The surface this nanobody covered on its target, a PepSY domain-containing protein from Paenibacillaceae, was a patch of aromatic and aliphatic side chains on beta strands, bordered by a loop carrying a leucine and a glutamate. Every structure and binding outcome described here was computed, not measured.

Target: MTEAEAKRIALEFVSNQSSEHYSLNFISINRSPRNSKHWSIAFEVRPAGGGVLEGPVFVIVDEDNGNAWFFG

Starting nanobody: QVQLVESGGGLVQAGDSLRLSCAASGRTSPYRFTGWFRQALGKEREFVAVIRRSDGSTYYTDSVKGRFTISRDNAKNTVYLQMNSLKPEDTAVYYCARLRLSSSPYYGGGELKFYWGQGTQVTVSS

Folding the sequences together gives this model.
């Protein structure tokens, strides 16, 4: 799985997280330090109207099966 | 389940101060921040202020900067909003919220979701 594919999967995953009160904005992508078969994608949580509520929030992508989940 | 209970709202005159409280009770579940949002009649709920759990850093919407201060008392599991120099345009229902993260590698990936209190009315007359 390429970096670009992992990013696409993470973006699709967060797009399915419906919220009227915040958005998730991509920051960066790296290999997970906890598992080399995982990608770790950082997102920033922003309110409507600008600013930053929280960041980073991480999404993990498993390169073997394409599953995505919030790290926490 | 965590419960968020706001208090301290009321009717005041322009220029007055109020302090809102958000007390959290119930299970101690992981959360990213505690924040205040407000909703004026006929408008969408809007962000006011946030205090982040990890480092206590804060952020404010532009219209309240310099007038409102968010703070926390971790021993009481309570977050405060000190509102000074109140204006009629600050009139709204004020909601406390927490952003909670659940992680579920095997069950749809988890959620990133707001949990809300019931709200407290703040009314600022001219």
């Amino acid at each position: 799985m390429t970096e670009a594919e992992a990013k696409r999967i993470a973006l699709e995953f967060v797009s399915n997280q419906s919220s009227e009160h915040y958005s998730l904005n991509f920051i960066s992508i790296n290999r997970s330090p906890r598992n080399s078969k995982h990608w770790s994608i950082a997102f920033e949580v922003r309110p409507a109207g600008g600013g930053v509520l929280e960041g980073p929030v991480f999404v993990i992508v498993d390169e073997d099966n394409g599953n995505a989940w919030f790290f926490g | 389940q965590v419960q968020l209970v706001e208090s301290g709202g009321g009717l005041v005159q322009a220029g007055d101060s109020l302090r809102l409280s958000c007390a959290a009770s119930g299970r101690t579940s992981p959360y990213r921040f505690t924040g205040w949002f407000r909703q004026a009649l006929g408008k969408e709920r809007e962000f006011v202020a946030v205090i982040r759990r990890s480092d206590g850093s804060t952020y404010y919407t532009d219209s309240v900067k310099g007038r409102f201060t968010i703070s926390r008392d971790n021993a009481k599991n309570t977050v405060y909003l000190q509102m000074n120099s109140l204006k009629p345009e600050d009139t709204a229902v004020y909601y406390c919220a927490r952003l909670r993260l659940s992680s579920s590698p095997y069950y749809g990936g988890g959620e990133l979701k707001f949990y809300w209190g019931q709200g407290t009315q703040v009314t600022v007359s001219s």

Positions are numbered sequentially along each chain, not by an antibody scheme. At the start, the binder's CDR3 laid L99, L101, L112 and F114 across a target patch that included Y22, L24, V45 and F70. CDR1 and CDR2 met the target loop around L53 and E54, while framework residues covered target H21 and P47. Each variant was built on the best design so far, called the parent sequence.

S102E/S104G/L112M ranked worse than the start. Binder L112 had rested against target Y22, L24 and F70, while the serines only grazed F70 and W69. The variant could not be placed reliably, so contacts did not reveal which replacement was responsible.

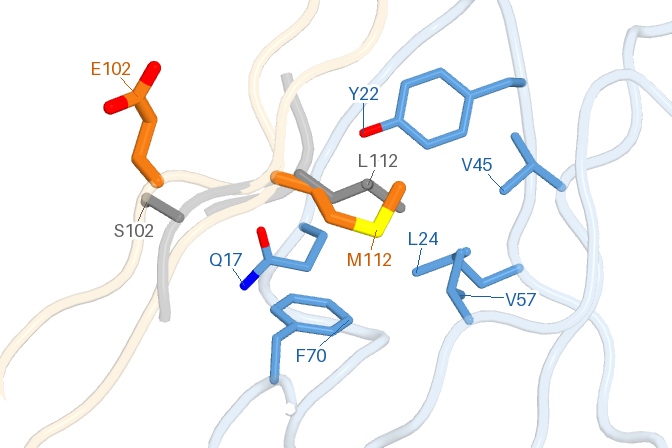
L112M and S102E near target Y22, L24 and F70, with old side chains in gray, new ones in orange and target residues in blue. Each close-up shows one of several predicted models, with close polar atoms joined by dashes; the discussion ignores those that don't recur across predictions.

S104G/E111S/F114L gave a predicted gain and became the parent sequence. Binder G104 formed a backbone hydrogen bond with target F70, and G109 gained one with target A68, perhaps because glycine let CDR3 bend closer to that strand. The smaller L114 kept target Y22 but gave up H21, and position 111 stayed peripheral. No replacement could be credited alone.

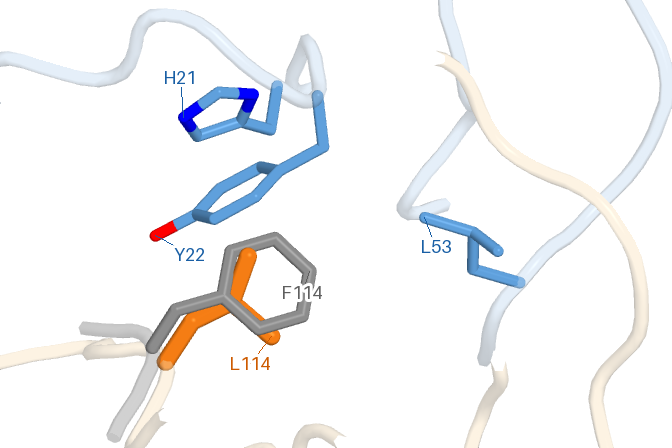
F114L beside target H21, Y22 and L53.

L101M/L112D ranked far worse. Both leucines had contacted target F70, and no dependable binding geometry emerged without them. Burying a charged aspartate among hydrophobic side chains was the likeliest cost, although M101 may have contributed.

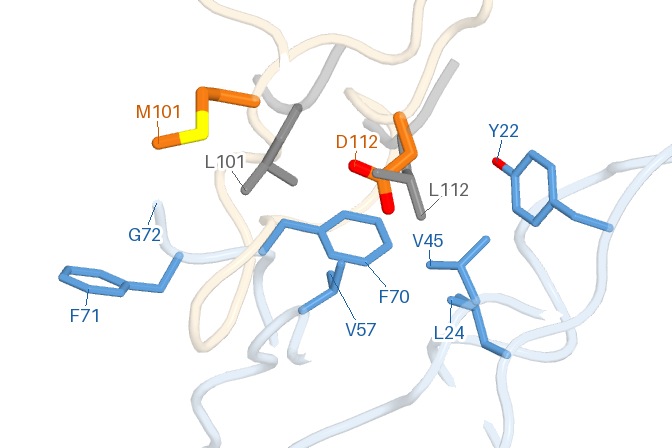
L112D and L101M laid onto the parent's pose, near target Y22, L24 and F70.

With S103V/L112V/K113M, predicted affinity decreased sharply. Binder V112 kept its backbone bond to target Y22 and added one to Q17, but lost L24, suggesting that valine was too short. V103 traded a hydrogen bond to target G72 for contact with F71, while position 113 remained marginal.

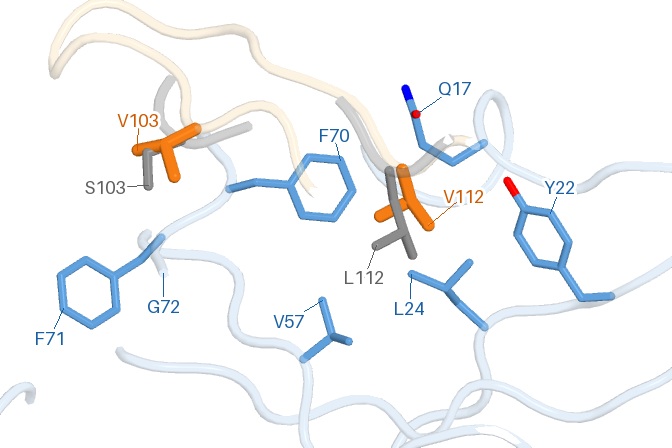
L112V and S103V with target Y22, L24, F70 and F71.

F33A/L112M ranked better and was carried forward. Binder M112 retained the leucine's partners, reached target V45 and V57, and added a backbone bond to Q17. The longer, flexible side chain plausibly filled this hollow more completely. Meanwhile, A33 surrendered most of the phenylalanine's contact with target L53 and E54, and its own effect was not isolated.

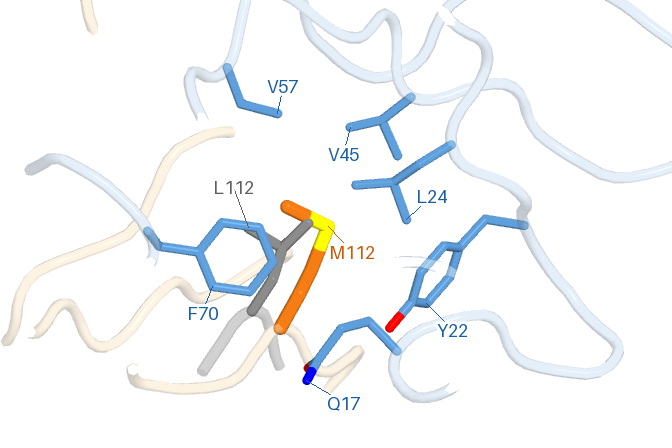
L112M among target Y22, L24, V45, V57 and F70.

G104Y/S111T/K113R left the ranking about level, and the parent sequence stayed. Binder positions 104 and 109 lost their backbone bonds to target F70, but S103 gained a bond there and Y106 reached target H38 and N67, possibly compensating. Positions 111 and 113 still only skimmed the surface.

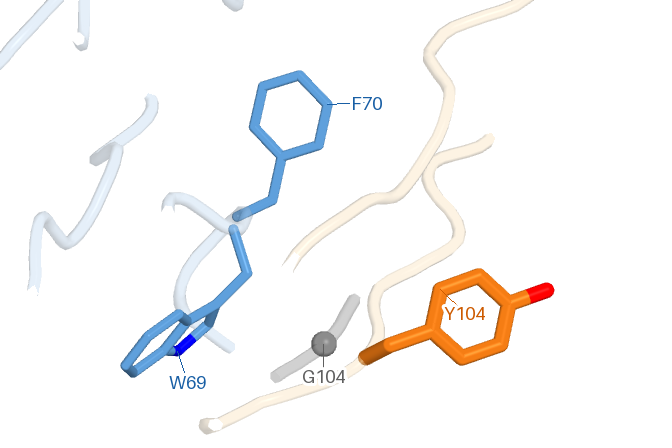
G104Y beside target W69 and F70.

V50L/Y59G/K113Q brought a large predicted loss. In CDR2, Y59 had lain against target G51, where the lack of a side chain lets a ring approach the backbone closely. Glycine removed that contact, a plausible cause because L50 still met target L53 and position 113 remained at the edge.

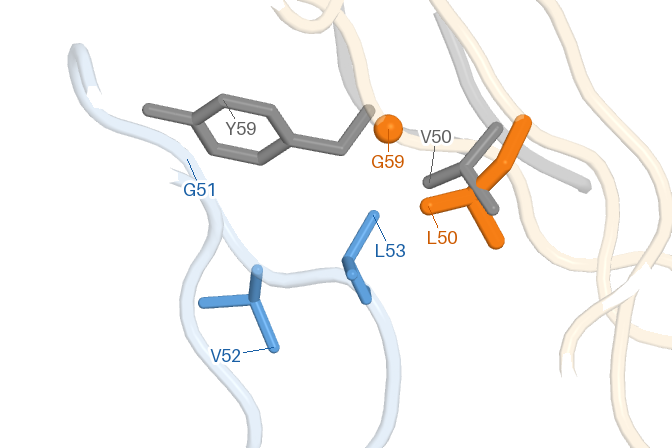
V50L and Y59G with target G51, V52 and L53.

L99A/G104A/P105A ranked far worse, leaving the binding orientation uncertain. In the parent sequence, these residues had engaged target E54, F70 and W69, respectively. The alanines trimmed two contacting side chains and altered backbone preferences, either of which could have unsettled CDR3.

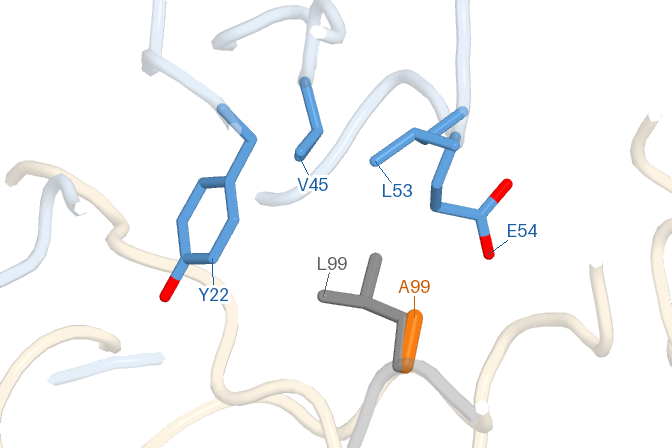
L99A laid onto the parent's pose, near target V45, L53 and E54.

Predicted affinity decreased steeply for L99R/L101F/L114I. The three leucines had touched target E54, F70 and Y22, and the variant yielded no trustworthy complex. Arginine might seem a natural partner for E54, but target V45 and L53 made the surroundings partly hydrophobic. Extra bulk at binder position 101 was another possible problem.

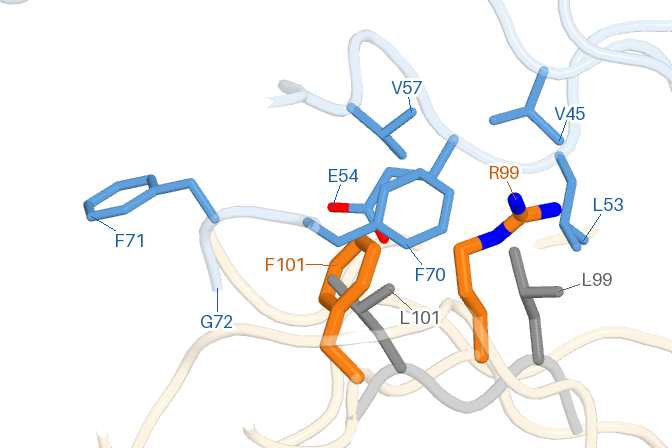
L99R and L101F with target V45, E54, V57 and F70.

A33G/M112L/K113R produced a large predicted loss. Binder L112 lost target V57 and the bond to Q17, G33 lost a faint contact with target L53, and R113 stayed peripheral. These changes seemed small for such a drop, so glycine may also have loosened CDR1.

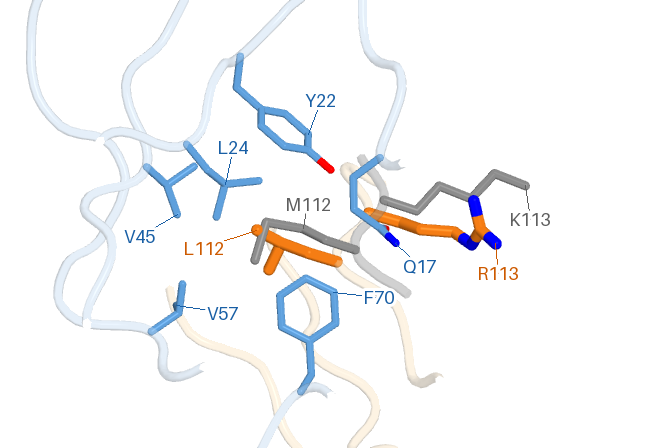
M112L and K113R near target Q17, Y22 and V57.

Y107T/M112L ranked about the same as the parent sequence and was not kept. Binder position 107 made no lasting contact with either side chain, and L112 again gave up target V57 and Q17. Leucine therefore looked acceptable here. Since K113R had also appeared in a neutral variant, suspicion for the preceding loss fell on A33G.

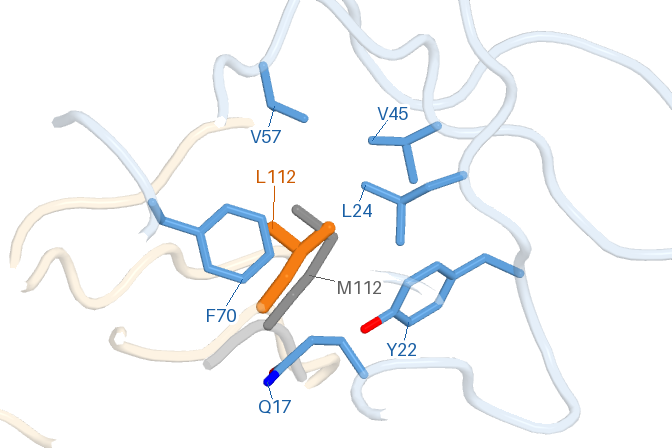
M112L among target Y22, L24, V45, V57 and F70.

V50F/L99K ranked far worse. Binder V50 had sat against target L53 and L99 against target E54, but the new contacts could not be established. Phenylalanine may have crowded the target loop, or lysine may have suited the partly hydrophobic site poorly.

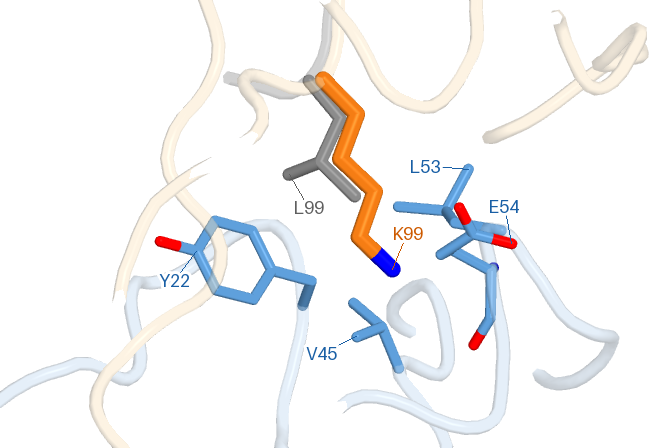
L99K laid onto the parent's pose, near target V45, L53 and E54.

With S54R/R100G/Y106D, predicted affinity increased, making this the parent sequence. None of these binder positions held a persistent target contact before or after, so the contacts did not explain the gain. Changes in loop shape or overall charge were possibilities only.

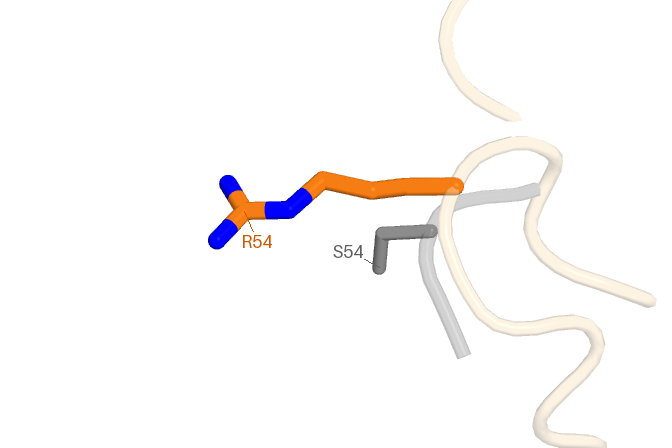
S54R, with no target residue close enough to be drawn.

G104D/G110S/M112V led to a large predicted loss. Binder V112 no longer reached target V45 or V57, again suggesting insufficient length. Positions 104 and 109 also lost their backbone bonds to target F70. A new bond from S110 to that backbone, and a salt bridge between binder R52 and target E54, apparently failed to compensate.

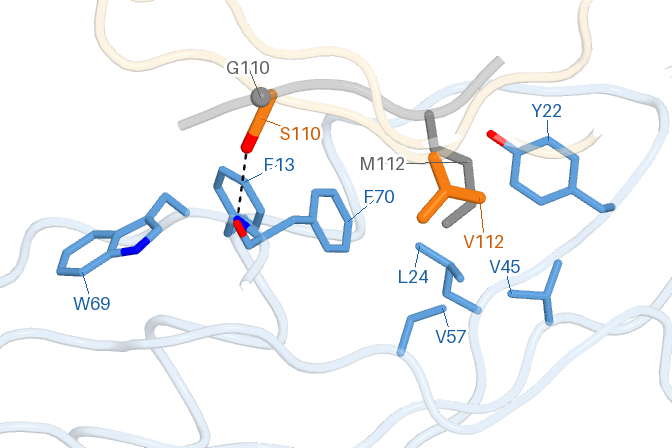
M112V and G110S with target Y22, V45, V57 and F70.

R32N/G104R ranked far worse. The shorter, neutral N32 lost the salt bridge to target E54, while binder positions 104 and 109 lost their bonds to target F70. Separate anchors in CDR1 and CDR3 disappeared together, so neither replacement could take all the blame.

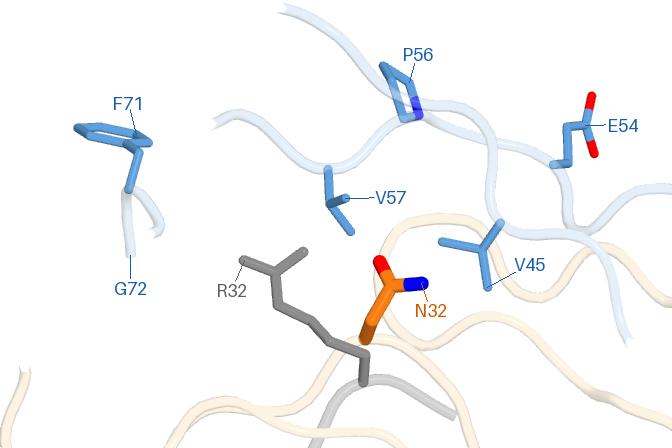
R32N near target E54, P56 and V57.

Predicted affinity decreased with S103G/P105H. Close contacts from these positions to target F70 and W69 became glancing ones, and binder G109 lost its bond to F70, although D106 picked up W69. Adding a glycine while removing a proline may have made the loop too mobile.

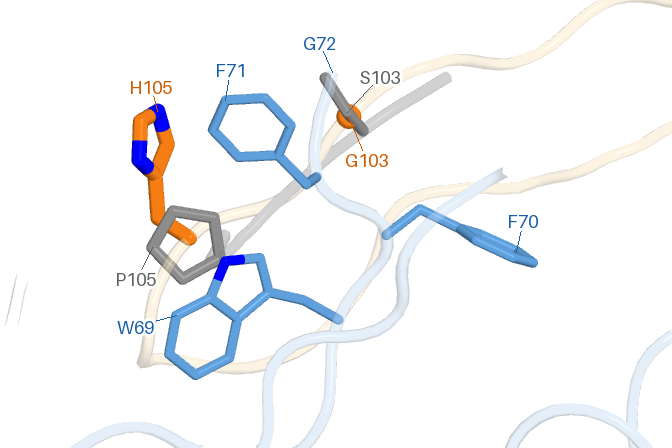
S103G and P105H along target W69, F70, F71 and G72.

The best design overall was the S54R/R100G/Y106D variant, which also inherited F33A/S104G/E111S/L112M/F114L. It ranked far better than the start, and its interface was predicted with confidence.

Final nanobody: QVQLVESGGGLVQAGDSLRLSCAASGRTSPYRATGWFRQALGKEREFVAVIRRRDGSTYYTDSVKGRFTISRDNAKNTVYLQMNSLKPEDTAVYYCARLGLSSGPDYGGGSMKLYWGQGTQVTVSS

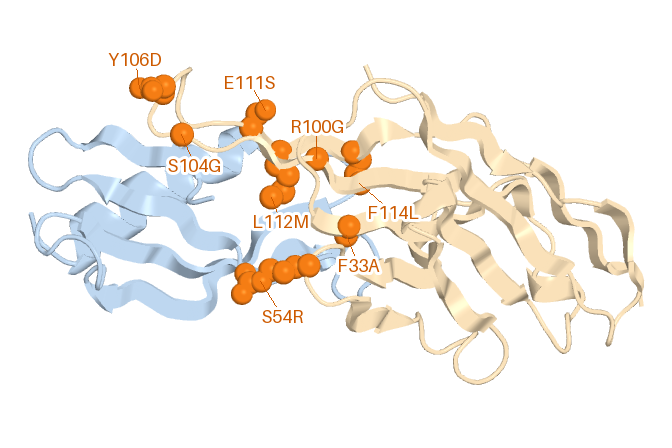
The final complex, with the target in pale blue, the binder in pale orange and side chains differing from the start as orange spheres.

For this target, the predictions favored methionine or leucine at binder position 112, filling the hollow around target Y22, L24, V45 and F70, flanked by binder leucines at 99, 101 and 114. They also favored a CDR3 able to hydrogen-bond to the backbone of target F70, here through G104 and G109, with P105 against target W69. Along the target loop, the preferred arrangement had binder R32 paired with E54, binder R52 bonded to the backbone and aromatic Y59 over target G51. Binder F37, F47 and V50 covered target L53, while R45 and W116 covered target H21.

Because replacements always came in groups, the warnings remained inferences. The predictions disfavored variants with valine or aspartate at binder position 112, alanine or a positive charge at 99, glycine at 33 or 59, or no arginine at 32.